Designing a minibinder against an Hpt domain-containing protein from Propionivibrio

Target sequence: MNAVENARMTNPESRTEQPEGVFAIRNVRAQEALARFAGDRERYAHWLFDFTTHGPAAASQIRQAIANGSHEAAVNLTHALKGRTGMLGMTELHSIALSLEMTLKNGEPAVFWLDELERTAGEMSREILSVLGKDDT

Starting binder sequence: SYSSSSSLGWGSSEGYRRFAKEIIEGVVEKLEAKGMDYEEIVQFAIDNDFDDYISEEEIEELVKEAMA

Backbone model:
Amino acid sequence: MNAVENARMTNPESRTEQPEGVFAIRNVRAQEALARFAGDRERYAHWLFDFTTHGPAAASQIRQAIANGSHEAAVNLTHALKGRTGMLGMTELHSIALSLEMTLKNGEPAVFWLDELERTAGEMSREILSVLGKDDT
Amino acid sequence: SYSSSSSLGWGSSEGYRRFAKEIIEGVVEKLEAKGMDYEEIVQFAIDNDFDDYISEEEIEELVKEAMA
């Protein structure tokens, strides 16, 4: 019952949390992705935060599946990551995942795209955290 | 055993469905509040490229389920 003591929070502009979504996170087309979420900024932000743990983990899991000779698992994991990154507006990661998926399906060496995927997923996670973690840090 | 269907199911067909289902439920909640009907919500999902992630048939099923 302390919303009144936080009078600074009655300003609607301070509550939007969307001053400039495209500029807030580099390499994320947030405005296009947010439209896909019907404008629900809180739900979209939730899934961006979810990516910061599960996105890099999925990239590592794909590398492991390839190393274990589990081709079908590697293709399925790559397909899932491609879909998730596409839905979230991470167009560079989406493109890398698409290239990796095609490389795996063609039976071609995957090491280049695996390296790009892991590096870029880590960078995306750090960028998301630097923007969405700023509210309190 | 953890390359089992549960874990890889999260990353394979069942994991796809659960992720898509949660997003579609949120979209339906918002769009129903605006007065959109089933056909309008399905078209919204297709127009916003949900079918890059799940099939159009599954979109139809998930929207129908969320609205029931």
């Amino acid at each position: 019952m302390n919303a009144v003591e936080n009078a600074r929070m009655t300003n609607p502009e301070s509550r939007t949390e969307q001053p400039e979504g495209v500029f807030a996170i580099r390499n994320v087309r947030a405005q296009e992705a947010l439209a896909r979420f019907a404008g629900d900024r809180e739900r979209y932000a939730h899934w961006l935060f979810d990516f910061t743990t599960h996105g890099p983990a999925a990239a590592s899991q794909i590398r492991q599946a390839i190393a274990n000779g589990s081709h079908e698992a590697a293709v399925n994991l790559t397909h899932a990551l491609k879909g998730r990154t596409g839905m979230l507006g991470m167009t560079e990661l989406h493109s890398i995942a698409l290239s990796l998926e095609m490389t795996l399906k063609n039976g071609e060496p995957a090491v280049f795209w695996l390296d790009e995927l892991e590096r870029t997923a880590g960078e995306m996670s750090r960028e998301i955290l630097s923007v969405l973690g700023k509210d309190d840090t | 055993s953890y390359s089992s269907s549960s874990s890889l199911g999260w990353g394979s067909s069942e994991g796809y469905r659960r992720f898509a289902k949660e997003i579609i439920e949120g979209v339906v909640e918002k769009l129903e509040a605006k007065g959109m009907d089933y056909e309008e919500i399905v078209q919204f999902a297709i127009d916003n490229d949900f079918d890059d992630y799940i099939s159009e048939e599954e979109i139809e099923e998930l929207v129908k389920e969320a609205m029931a």

The structures, and the binding outcomes judged from their interfaces, are all computed rather than measured.

The first candidate carries Phe50Gln, and with this replacement the binder is predicted to stay level with the template, meaning the best design so far. Phe50, in a binder loop, rests against target Arg36 and Met87, whereas glutamine only grazes Arg36. The ring's contacts therefore seem to bring little net benefit. The starting design remains the template.

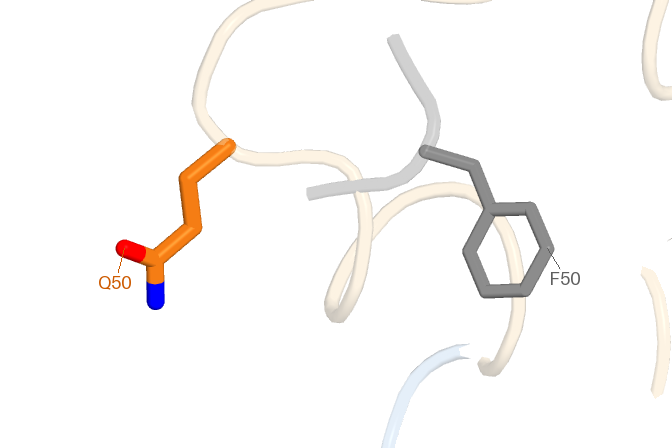
Phe50Gln with the old binder laid onto the new pose, the old side chain gray and the new one orange; target residues, blue in close-ups, are too distant to be drawn here. In every panel, a dashed line is a polar contact in that particular model; a bond that most other predictions lack is treated as absent in the text.

The predicted affinity of the Glu22Trp candidate, set against the template, comes out behind. Glu22, in the binder's second helix, lies against target Trp47, but with tryptophan in its place the model finds no reliable binding arrangement. The large ring may not fit, or the acidic group may be missed. Glu22 stays.

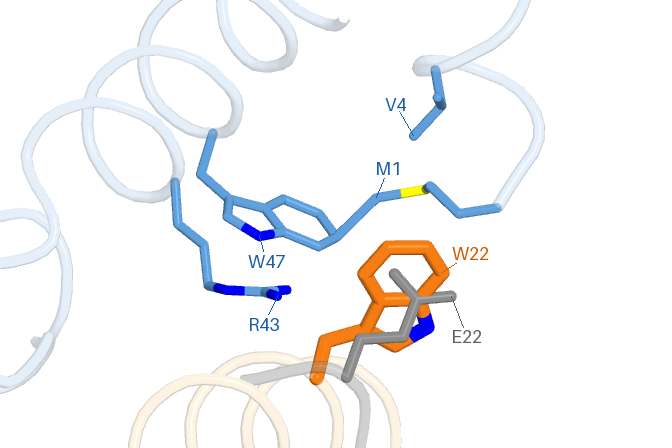
Glu22Trp with target Met1, Val4, Arg43 and Trp47.

Applied to this binder, Glu60Lys is predicted to be neutral for binding. Position 60 is in the binder's fourth helix, and neither side chain keeps up a contact with the target, which probably explains why the charge can be reversed. The template is unchanged.

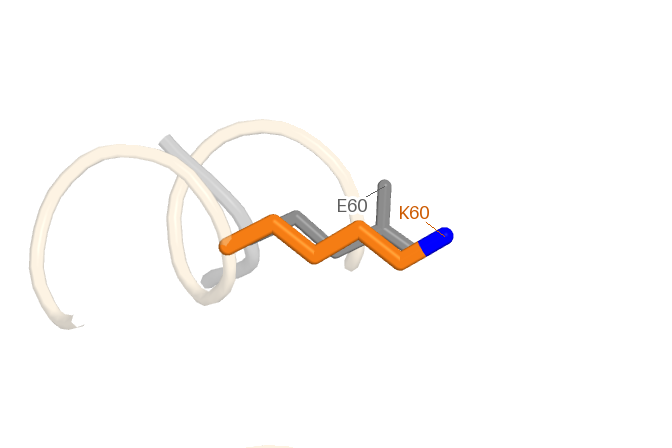
Glu60Lys, with no target residue near enough to draw.

One would expect the Glu22Phe candidate to bind more weakly than the template. As with tryptophan, a glutamate that meets target Trp47 gives way to an aromatic ring, and the pose becomes uncertain. An aromatic neighbor on the target does not guarantee useful stacking, and the two results suggest that bulky rings suit this position poorly. The replacement is dropped.

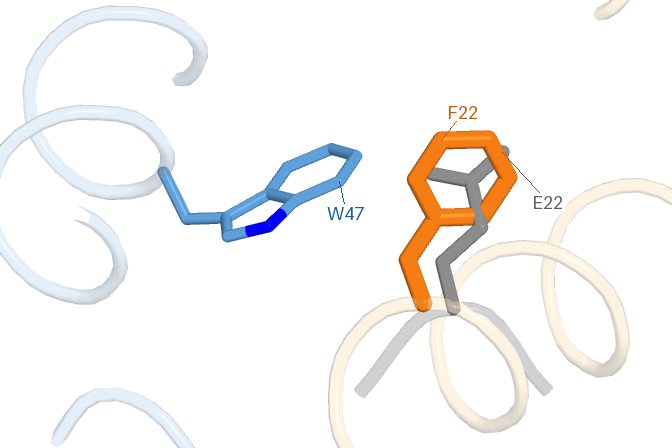
Glu22Phe with target Trp47.

The Phe50Tyr candidate, modelled in complex with the target, is seemingly no different as a binder. Tyrosine preserves the contacts with target Arg36 and Met87 and adds a hydrogen bond to the backbone of Arg36. That bond may only repay the cost of taking the hydroxyl out of water. The template keeps Phe50.

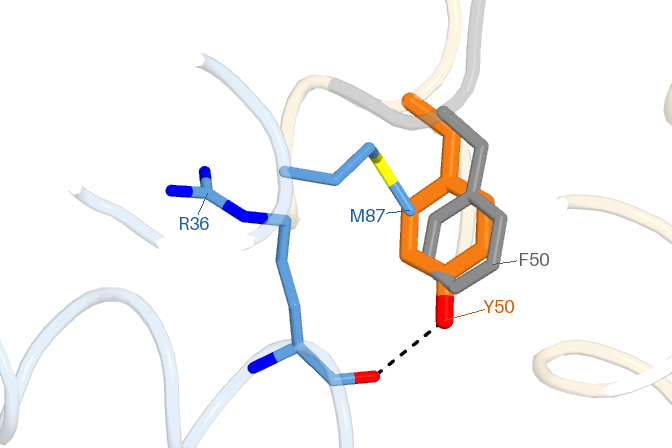
Phe50Tyr with target Arg36 and Met87.

The predicted consequence of Phe50Glu is preserved binding. Glutamate gives up the ring's contacts with target Arg36 and Met87 and forms no lasting salt bridge to the arginine, despite its opposite charge. This again suggests that the phenyl ring contributes little overall. The replacement is not carried forward.

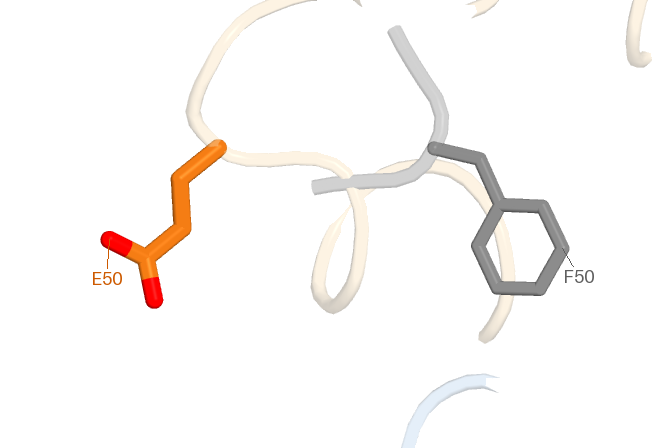
Phe50Glu with the old binder laid onto the new pose and no target residue close enough to show.

With Lys30Trp included, the binder is expected to underperform the template. Lys30, in the binder's second helix, sits against target Asp40, while the tryptophan candidate cannot be placed with confidence. A flexible, positive side chain plausibly suits this acidic neighbor better than a rigid, neutral ring. Lys30 is retained.

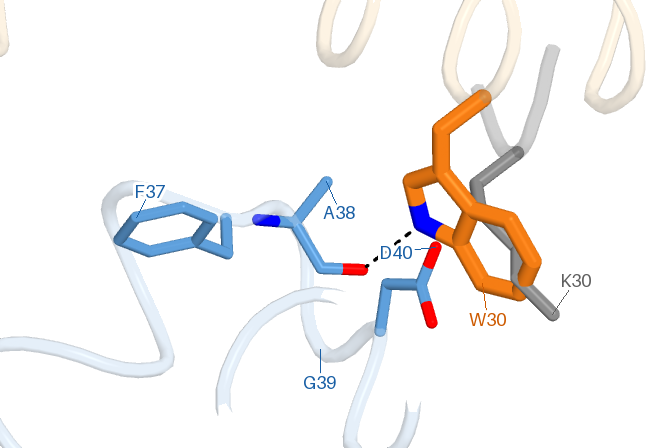
Lys30Trp with target Phe37, Ala38, Gly39 and Asp40.

The computed affinity of the Glu29Pro candidate falls behind that of the template. Glu29, in the binder's second helix, forms a salt bridge with target Arg43, and proline makes no persistent contact. Binder Glu22 gains a backbone hydrogen bond to Arg43, apparently too little to compensate. The lost charge pair may be responsible, as may strain in the helix, since proline lacks the amide hydrogen that helical hydrogen bonds use. The template keeps Glu29.

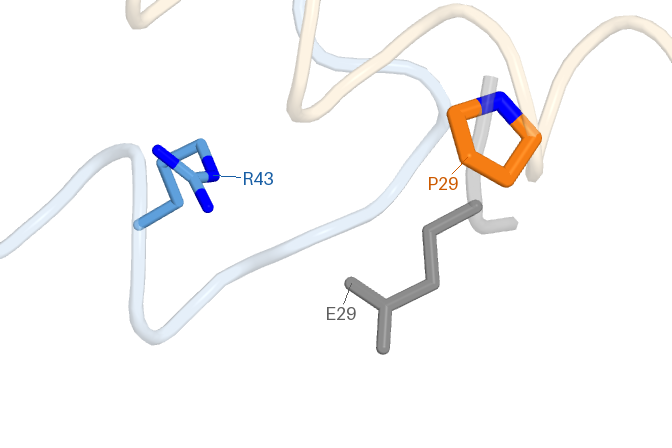
Glu29Pro with target Arg43.

In this binder, Leu8Ala is predicted to be neutral for binding the target. Neither leucine nor alanine engages the target steadily from this position in the binder's first helix, so shortening the side chain seems to remove nothing the interface needs. Leu8 stays.

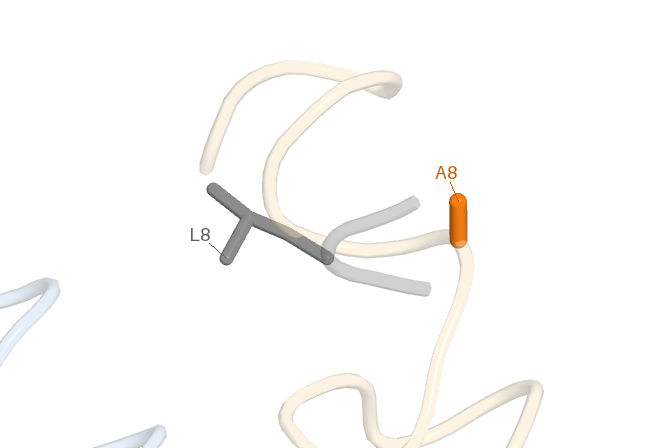
Leu8Ala with the old binder laid onto the new pose and no target residue within drawing range.

One would expect the Glu22Asp candidate to bind more tightly than the template. Where glutamate simply lies against target Trp47, aspartate touches both Trp47 and Arg43. It makes a hydrogen bond to Trp47, along with a salt bridge and a backbone hydrogen bond to Arg43. Being one methylene shorter, it probably holds the same negative charge where both target side chains can reach it, an arrangement neither aromatic replacement could offer. This candidate becomes the template.

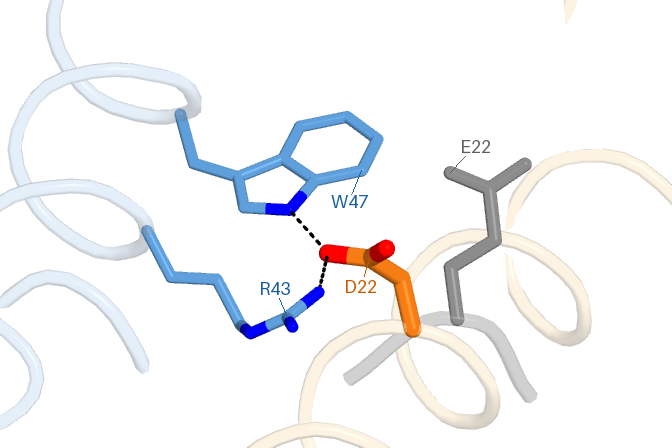
Glu22Asp with target Arg43 and Trp47.

The Gly11Leu candidate, modelled with the target, is seemingly a much stronger binder. Gly11, in the binder's first helix, only brushes target Asn76, Leu77 and Ala80. Leucine settles among target Ala58, Leu77, Ala80 and Leu81, and the adjacent binder Trp10 gains a contact with target Gly55. The large gain likely comes from covering a hydrophobic patch that glycine leaves open, and leucine may also steady the helix. The replacement joins Asp22 in the template.

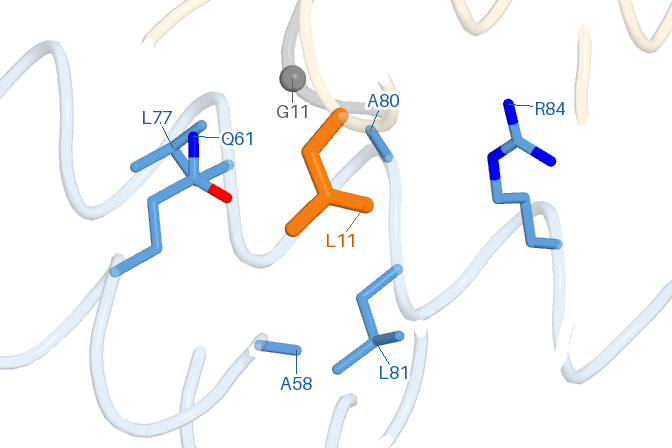
Gly11Leu with target Ala58, Gln61, Leu77, Ala80, Leu81 and Arg84.

The computed consequence of Phe50Leu is strengthened binding. Leucine meets the same target residues as phenylalanine, Arg36 and Met87, but its neighbors in the loop gain contacts: binder Tyr53 with Arg36, and binder Ile54 with Met87. A smaller side chain that is still hydrophobic may let the loop sit closer. That reading fits the even results, on an earlier template, for tyrosine, which keeps the bulk, and for glutamine and glutamate, which give up the packing. Leu50 is carried forward.

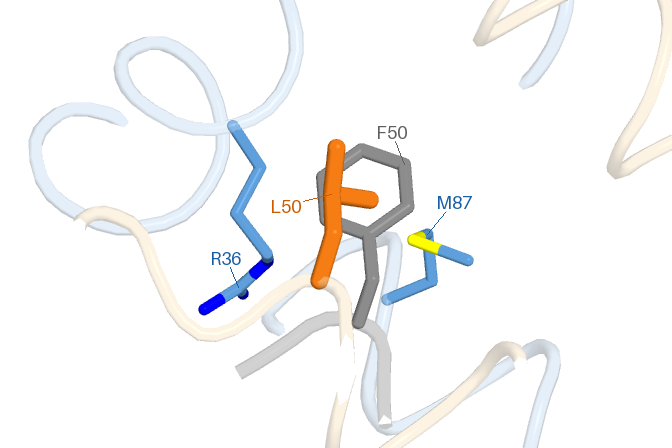
Phe50Leu with target Arg36 and Met87.

As long as Lys30Glu is included, the binder is predicted to underperform the template by a wide margin. Lys30 now lies against target Ala38 and Asp40. Glutamate keeps the Ala38 contact but brings a negative charge close to Asp40, so repulsion is the likely cause. Both this and the tryptophan result are consistent with a preference for a positive charge here. The replacement is discarded.

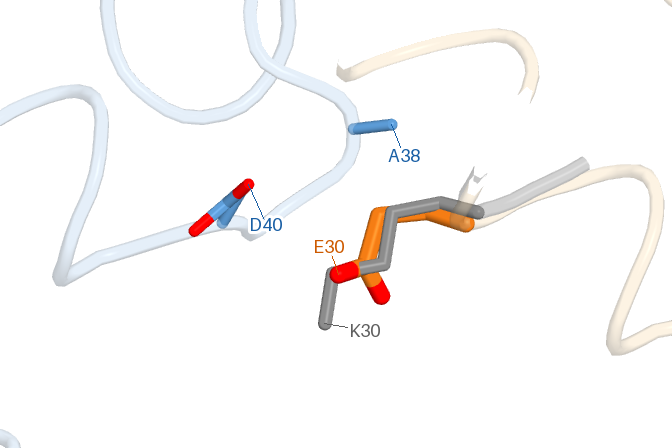
Lys30Glu with target Ala38 and Asp40.

The modelled affinity of the Tyr53Phe candidate, set against the template, comes out even. From this binder loop position, either ring lies against target Arg36, Gly86 and Met87, so the hydroxyl appears dispensable. The template keeps Tyr53.

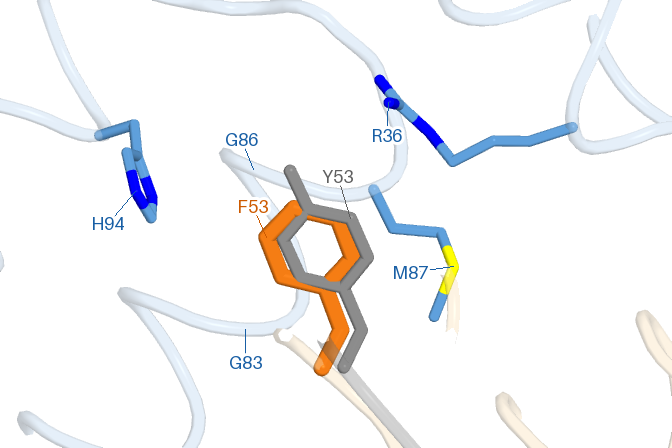
Tyr53Phe with target Arg36, Gly83, Gly86, Met87 and His94.

Applied to the template, Tyr53Val is predicted to be detrimental to binding. Valine still touches target Met87 but no longer reaches Arg36 or Gly86. Taken with the phenylalanine result, this suggests that the position needs a broad ring to span a surface that a short, branched side chain cannot cover. Tyr53 stays.

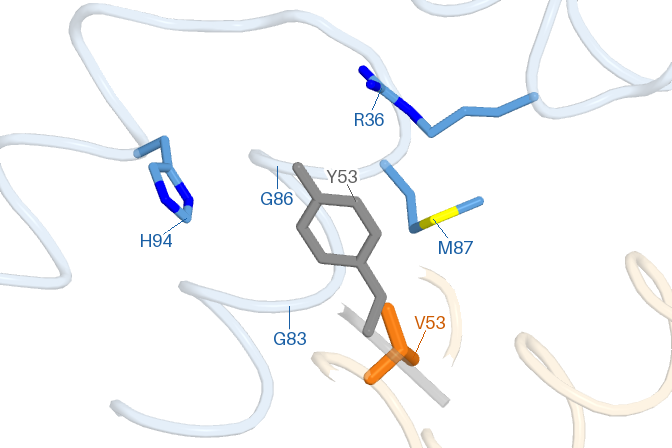
Tyr53Val with target Arg36, Gly83, Gly86, Met87 and His94.

One would expect the Phe19Val candidate to bind more weakly than the template. Phe19, in the binder's second helix, nestles among target Trp47, Arg84, Met87 and Leu88, and valine retains only Trp47 and Met87. The binder also shifts on the target. Its Ile23 picks up target Arg36, but its Trp10 loses a hydrogen bond to target Asp50 and its contacts with Phe51 and His54. The ring thus seems both to fill its own site and to keep the first helix in position. The replacement is not kept.

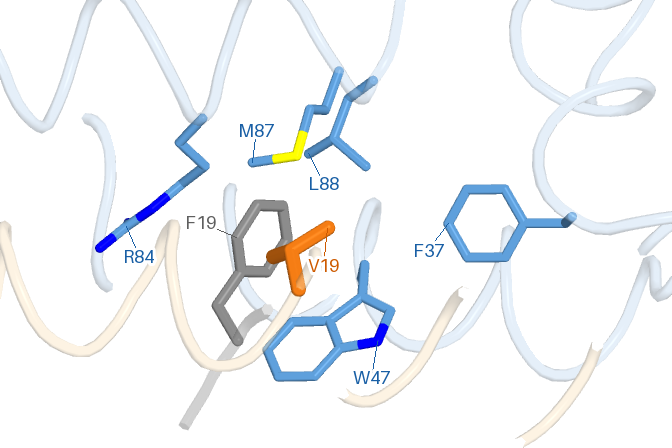
Phe19Val with target Phe37, Trp47, Arg84, Met87 and Leu88.

The best design overall combines Glu22Asp, Gly11Leu and Phe50Leu. It is predicted to bind far better than the starting design, and its interface is modelled with confidence.

Final binder sequence: SYSSSSSLGWLSSEGYRRFAKDIIEGVVEKLEAKGMDYEEIVQFAIDNDLDDYISEEEIEELVKEAMA

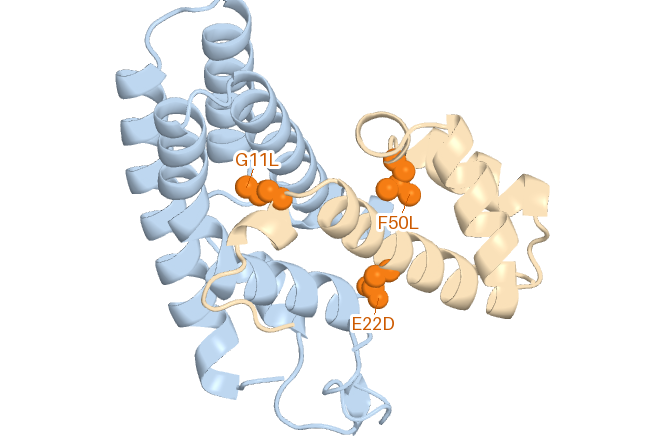
The whole final complex, with the target pale blue, the binder pale orange and the side chains from Gly11Leu, Glu22Asp and Phe50Leu as orange spheres.

Against this target, the predictions favor hydrophobic side chains sized to their sites. Binder position 11 gains greatly from leucine, which covers the target patch of Ala58, Leu77, Ala80 and Leu81. Position 19 favors phenylalanine over valine, position 53 takes tyrosine or phenylalanine, and position 50 does best with leucine beside target Arg36 and Met87. Binder Trp10 also makes broad contact around target His54 and Arg84, while binder Tyr16, Ile23 and Val27 extend the packing, although no replacement tests these residues.

Among the polar contacts, the predictions favor charges that complement the target: a short acidic side chain at binder position 22 for target Arg43 and Trp47, glutamate at 29 for the same arginine, and lysine at 30 beside target Asp40. They disfavor aromatic bulk at 22 or 30, proline at 29 within the helix, trimming the rings at 19 or 53 to valine, and above all a negative charge at 30. Binder positions 8 and 60 make no steady contact with the target, and the replacements tried there leave predicted binding about the same.